Q: The target is a YCII-related domain-containing protein from an unclassified Mesorhizobium.

Target sequence: MSTFREAVHASEQESTQGMLGLLVYALLLEKTPLWNEDAGGRIARIGEHIGYYAELERQNKVFLAGPFVDDPDHPDGMILLKVASEAEAHEIAQGDIFHVLKYRTYRVRPWLINKGALDLSVHFSDRSFNLA

Starting nanobody, numbered sequentially along the chain: QVQLVESGGGLVQAGGSLRLSCAASGSISRILIMGWYRQAPGKERELVAAIISSGSIVYADSVKGRFTISRDNAKNTVYLQMNSLKPEDTAVYYCNFEALPKPGGWGNEYDYWGKGTPVTVSS

Structure prediction before any mutation:
């Protein structure tokens, strides 16, 4: 019994050896009815909302963020947080003015990033880069 | 199971002051947001003030400089000091707490509301 479980666990460790293994906490964002019912109030606070995550990005706490584009009217979004715990992810998400004013809520899912690829062009003369 | 009980509302003349309080009873996890909302007749419920676990405070523009939110975390209690009251402040005031969700839970799964305390500001 314990030997079987140990063998399965060891096999899983061997199969993931050499992978990135970066744990992030995904915030899956969802609009409430108030999102549309008080669009004026929401728009008035959008600068606070944008600045909140921009500061977290400068602190290296935001890995990637963006909207889902499969709902053209009111896209929900996802934010990948590089934070120490699910509790910290909740604290950050609830500090967002859009959550405080109840325009949005969220769900936290821990997500282990094992694979990916990034192509980066760096242009020395104009100090620019491109992602492809 | 969790109940929020507001107190401190009532009738006051314009220019006067009131202090609202709201305490949670029952088994509640760590509270991340404590806040006050209000709803005037014929209007939608609106935020008045909130205090976040980080210590950050949010005020509605209409109350900045006149209202002060504060808390006592040991008693799971939030306060609203309302000074320089105007007839436009007449509303039912509701307290709202949001607590730390369970792992994997929705961000609003522990979103608690009080029953409201009426505030009337006469001219």

A: The structures and binding effects described here are all computed predictions, not measurements.

Q: What does Pro101Leu do in the binder's CDR3?

A: It is predicted to weaken binding sharply. Pro101 rests against the target's His90, and with leucine there is no reliable bound structure. Proline restricts the backbone, so it may help hold the loop in shape.

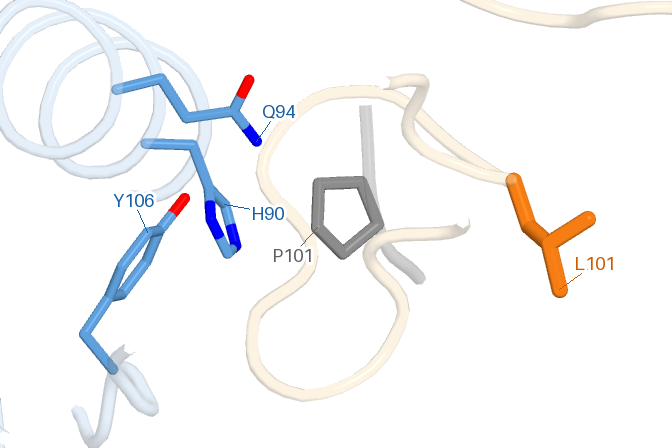
Pro101Leu is overlaid on the parent's pose near target His90, Gln94 and Tyr106, with the old side chain gray, the new one orange and the target's residues blue. Dashes in these pictures mark polar contacts in a single prediction; the description keeps to bonds found in a majority of the models.

Q: And Asn96Ala, at the base of CDR3?

A: That design ranks worse. Asn96 hydrogen bonds to the target's Lys102, which alanine cannot do. Binder Tyr37 also loses its hold on target Val100 and Lys102, and new contacts elsewhere apparently fail to compensate.

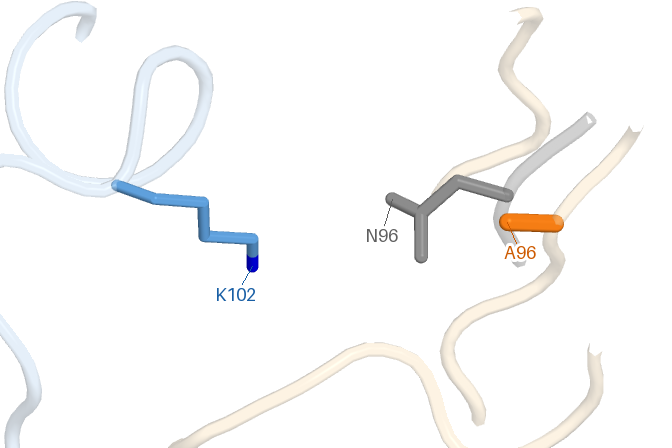
Asn96Ala is shown beside target Lys102.

Q: What about Leu32Asp in CDR1 together with Lys102His in the binder's CDR3?

A: The predicted loss is large, and the complex cannot be modelled with confidence. Leu32 lies against target His90 and Gln94, whereas the binder's Lys102 only grazes Glu86 and His90. Replacing a hydrophobic contact with an acid near target Glu91 could be costly, but the swaps are not tested separately.

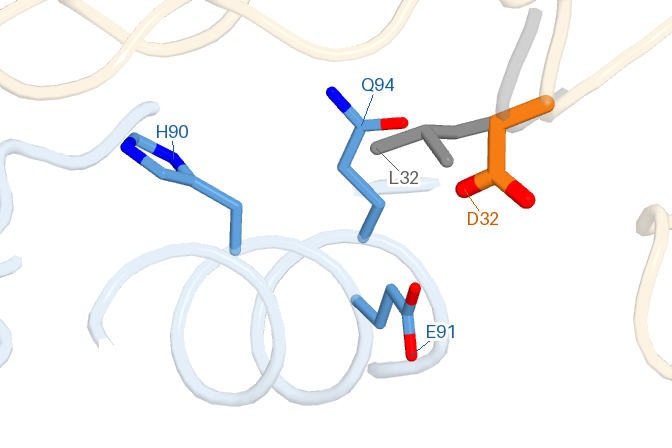
Leu32Asp is shown with target His90, Glu91 and Gln94.

Q: How does Asp111Met in CDR3 fare?

A: Predicted affinity decreases. Asp111 forms a salt bridge with the target's Lys102, while methionine merely leans on it. Binder Tyr37 gains a hydrogen bond to that lysine, but the charge pairing seems to be worth more.

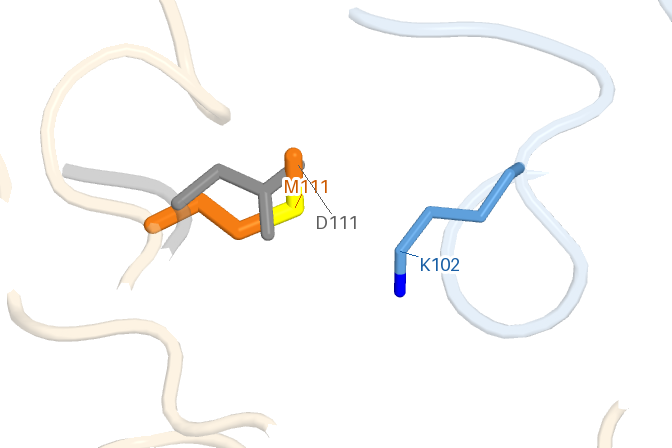
Asp111Met is shown next to target Lys102.

Q: What happens with Gly107Tyr, also in CDR3?

A: It comes out behind in the prediction. The glycine backbone hydrogen bonds to target Gln94 and Tyr106. Tyrosine trades those bonds for packing against His99, Thr105 and Tyr106, while binder Asn108 loses target Thr105 and binder Trp106 loses target Glu30. In this sequence, the ring appears to unsettle its neighbors.

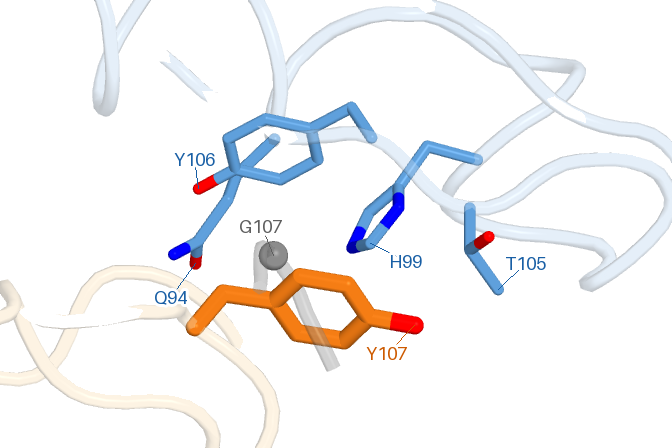
Gly107Tyr is shown among target Gln94, His99, Thr105 and Tyr106.

Q: And Ile52Leu in CDR2 with Gly107Arg?

A: The pair is predicted to weaken binding. Leu52 keeps isoleucine's contacts with target Gly95 and Val100 and adds Gln94. Arg107 retains the backbone bond to target Tyr106 and reaches the backbones of His99 and Arg104, but loses the bond to Gln94. It also brings positive charge near target Lys102, a plausible cost, though either swap could be responsible.

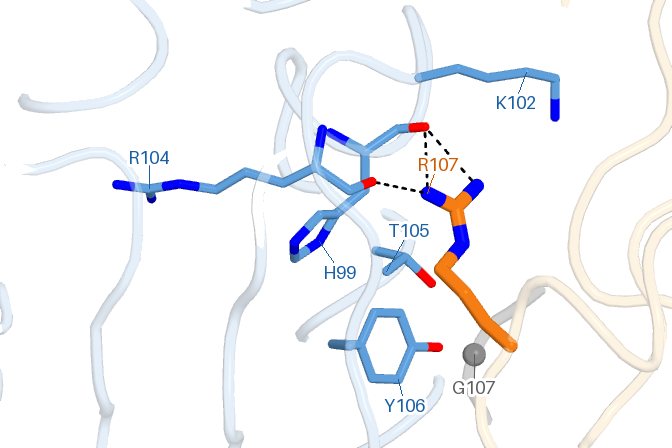
Gly107Arg is shown with target His99, Lys102, Arg104, Thr105 and Tyr106.

Q: What does Ile33Tyr do in CDR1?

A: It gives a predicted loss. Ile33 nestles against target Gln94 and Val100. Tyrosine gives up Gln94, touches Lys102 and hydrogen bonds to the Val100 backbone. Meanwhile, binder Ile52 loses target Val100 and binder Tyr59 loses its bond to target Arg45, suggesting that the larger ring displaces CDR2.

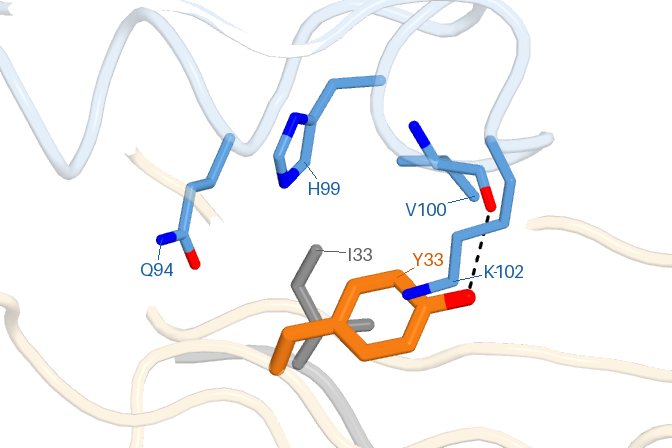
Ile33Tyr is shown near target Gln94, His99, Val100 and Lys102.

Q: What about Ile52Val?

A: Predicted affinity is essentially unchanged, so isoleucine stays. The shorter valine still touches target Gly95 but no longer reaches Val100, a contact that seems dispensable at this position.

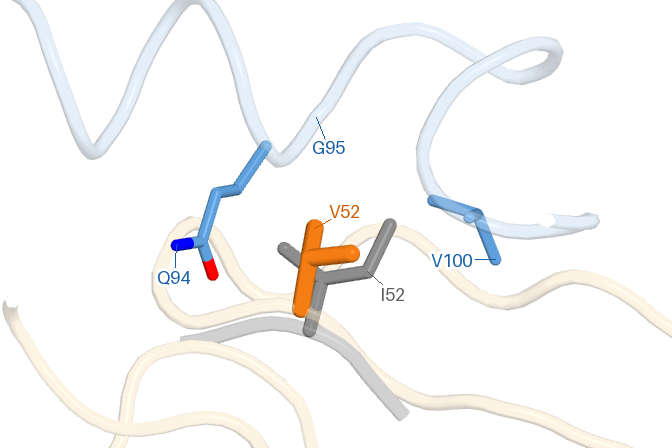
Ile52Val is shown with target Gln94, Gly95 and Val100.

Q: How do Ala50Gly in CDR2 and Trp106Phe in CDR3 fare together?

A: They rank far worse, with no dependable pose. Ala50 only brushes target Val100, while Trp106 spreads across target Glu30, Tyr106 and Arg107. A smaller ring may cover that surface poorly, and glycine may loosen the binder's strand, but their effects cannot be separated.

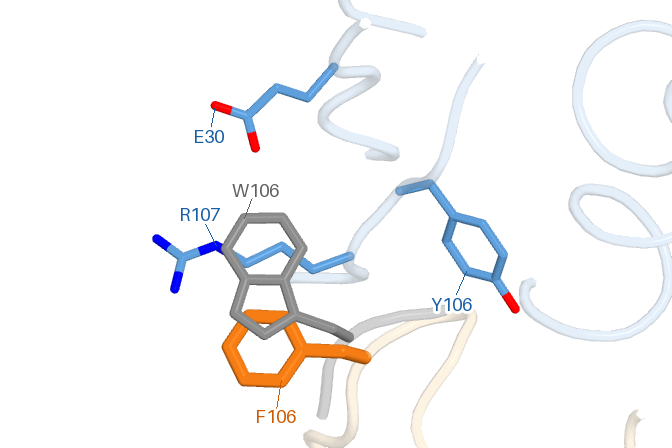
Trp106Phe is shown against target Glu30, Tyr106 and Arg107.

Q: And Glu98Ser with Gly107Ser, both in CDR3?

A: This design comes out ahead in the prediction and becomes the parent sequence. Glu98 contacts target His99 and forms a salt bridge with Lys102, whereas Ser98 simply hydrogen bonds to that lysine. Ser107 loses glycine's bond to target Gln94, but keeps the backbone pairing with Tyr106 and adds packing and side-chain bonding there. A closer fit to that strand may outweigh the lost contacts, although neither swap can be credited alone.

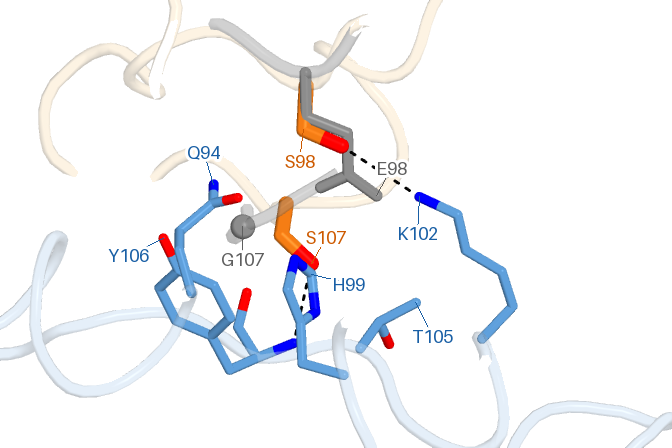
Gly107Ser and Glu98Ser are shown with target Gln94, His99, Lys102, Thr105 and Tyr106.

Q: What do Arg30Asn in CDR1 and Tyr59Gln in CDR2 do?

A: The design ranks level with the parent sequence and is not kept. Asn30 gives up arginine's salt bridge to target Glu91, and Gln59 only skims target Arg45, to which the Tyr59 backbone hydrogen bonds. Neither interaction looks essential.

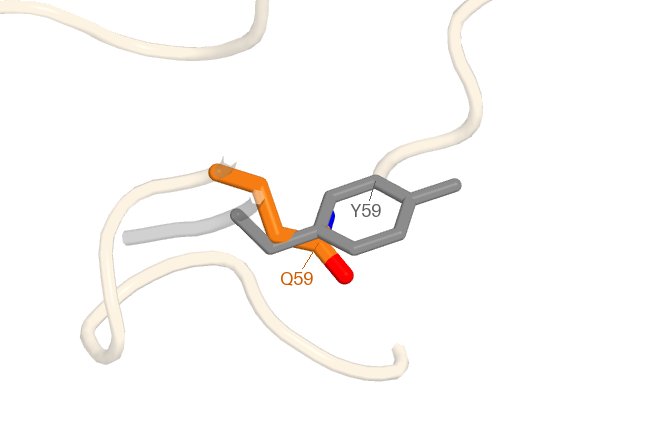
Tyr59Gln is shown with no target residue close enough to draw.

Q: What about Ile52Met?

A: Predicted binding hardly changes, and isoleucine again stays. Methionine loses target Gly95 and makes only glancing contact with Val100. Together with the valine result, this suggests some freedom among hydrophobic side chains here.

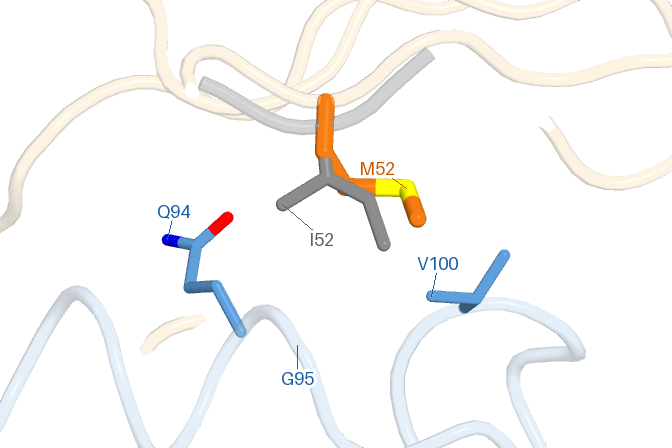
Ile52Met is shown near target Gln94, Gly95 and Val100.

Q: How does Ser56Arg in CDR2 fare?

A: It is predicted to strengthen binding and joins the parent sequence. Serine has no lasting contact with the target, while arginine is long enough to hydrogen bond to the backbone of target Gly95. No other contact changes, so that bond is the likely reason.

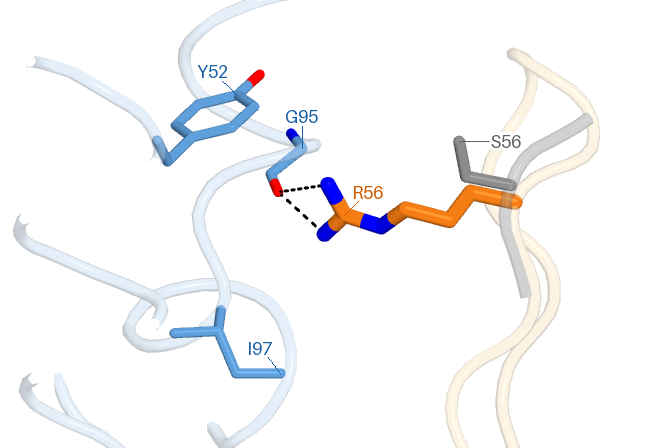
Ser56Arg is shown with target Tyr52, Gly95 and Ile97.

Q: And Ser107Tyr with Asn108Leu in CDR3?

A: Predicted affinity increases, and both swaps are carried forward. Tyr107 keeps serine's backbone pairing with target Tyr106, packs against Gln94, His99 and Tyr106, and hydrogen bonds to the His99 backbone. Asn108 only rests on target Thr105, whereas Leu108 also bonds to it through the backbone and covers target Lys102.

Q: How does that compare with Gly107Tyr?

A: There, tyrosine is a predicted loss and the backbone bonds to target Tyr106 and Thr105 disappear. Here both are present. Ser98 or Leu108 may let the loop accommodate the ring, but no design isolates the cause.

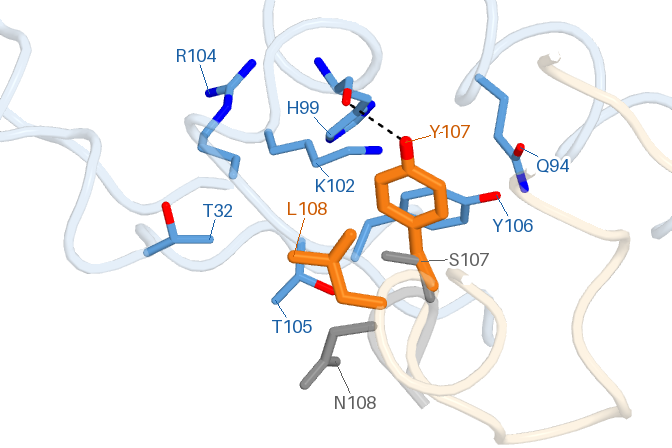
Ser107Tyr and Asn108Leu are shown among target Gln94, His99, Lys102, Thr105 and Tyr106.

Q: What happens with Arg30Glu in CDR1 and Leu100Ile in CDR3?

A: The prediction is about even, so the parent sequence stands. Ile100 touches target His90 just as leucine does. Glu30 replaces the salt bridge to target Glu91 with neighboring like charges, again suggesting that this bridge contributes little.

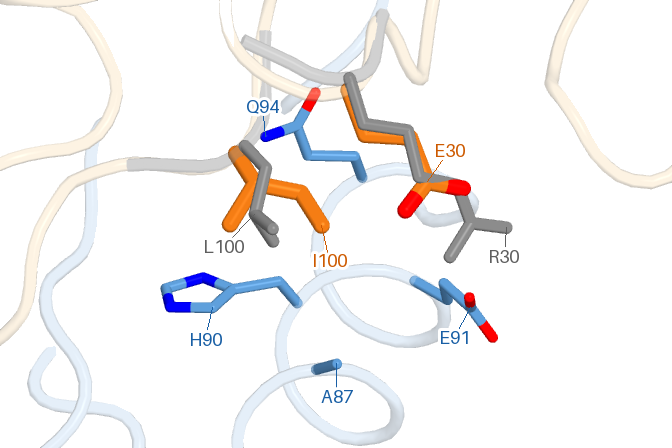
Leu100Ile and Arg30Glu are shown with target Ala87, His90, Glu91 and Gln94.

Q: And Arg30Phe with Arg56Ile?

A: They bring a large predicted loss. Neither new side chain holds a steady contact, so the links to target Glu91 and Gly95 vanish. Binder Leu32 also loses target His90 and Glu91, and binder Ile33 loses target Gln94. Removing Arg56 probably contributes, but phenylalanine may disturb CDR1 in a way that asparagine and glutamate do not.

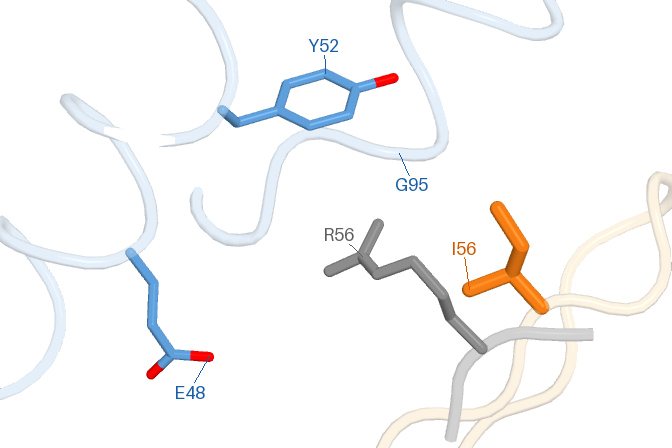
Arg56Ile is shown near target Glu48, Tyr52 and Gly95.

Q: Which design is best overall?

A: The one carrying Ser56Arg, Glu98Ser, Gly107Tyr and Asn108Leu. It ranks far better than the starting nanobody, and its interface is predicted with confidence.

Final sequence: QVQLVESGGGLVQAGGSLRLSCAASGSISRILIMGWYRQAPGKERELVAAIISSGRIVYADSVKGRFTISRDNAKNTVYLQMNSLKPEDTAVYYCNFSALPKPGGWYLEYDYWGKGTPVTVSS

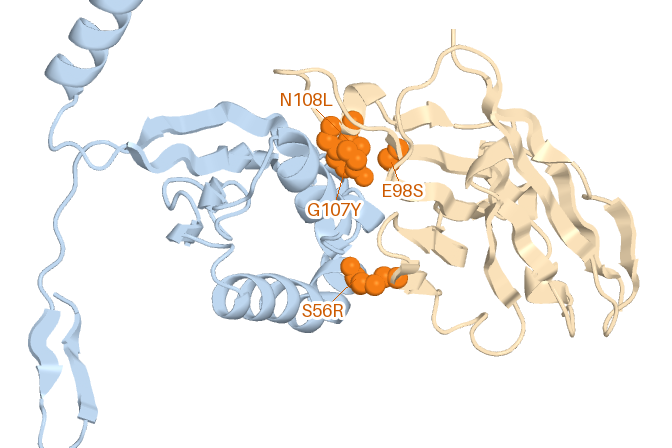
The final complex is shown with the target pale blue, the binder pale orange and the side chains that differ from the start as orange spheres.

Q: What does this target want from a binder?

A: The predictions favor hydrophobic cover along the target's surface from His90 to Leu101, supplied by binder residues including Leu32, Ile33 and Pro101, with Arg56 reaching the Gly95 backbone. The target's Lys102 is best met by polar or acidic partners, notably binder Asn96 and Asp111, with Ser98 also bonding to it.

Along the target's Thr105 to Arg107 strand, they favor backbone hydrogen bonds combined with broad packing from binder Trp106, Tyr107 and Leu108. That tyrosine is favored only in a design that also has Ser98 and Leu108.

Binder position 52 tolerates valine or methionine, position 100 accepts isoleucine, and the Arg30 salt bridge appears optional. The predictions argue against leucine at 101, tyrosine at 33 and nonpolar replacements at 96 or 111. Judging only from paired swaps, they also discourage an acid at 32, arginine at 107, a smaller ring at 106, and replacing Arg30 and Arg56 with hydrophobic residues together.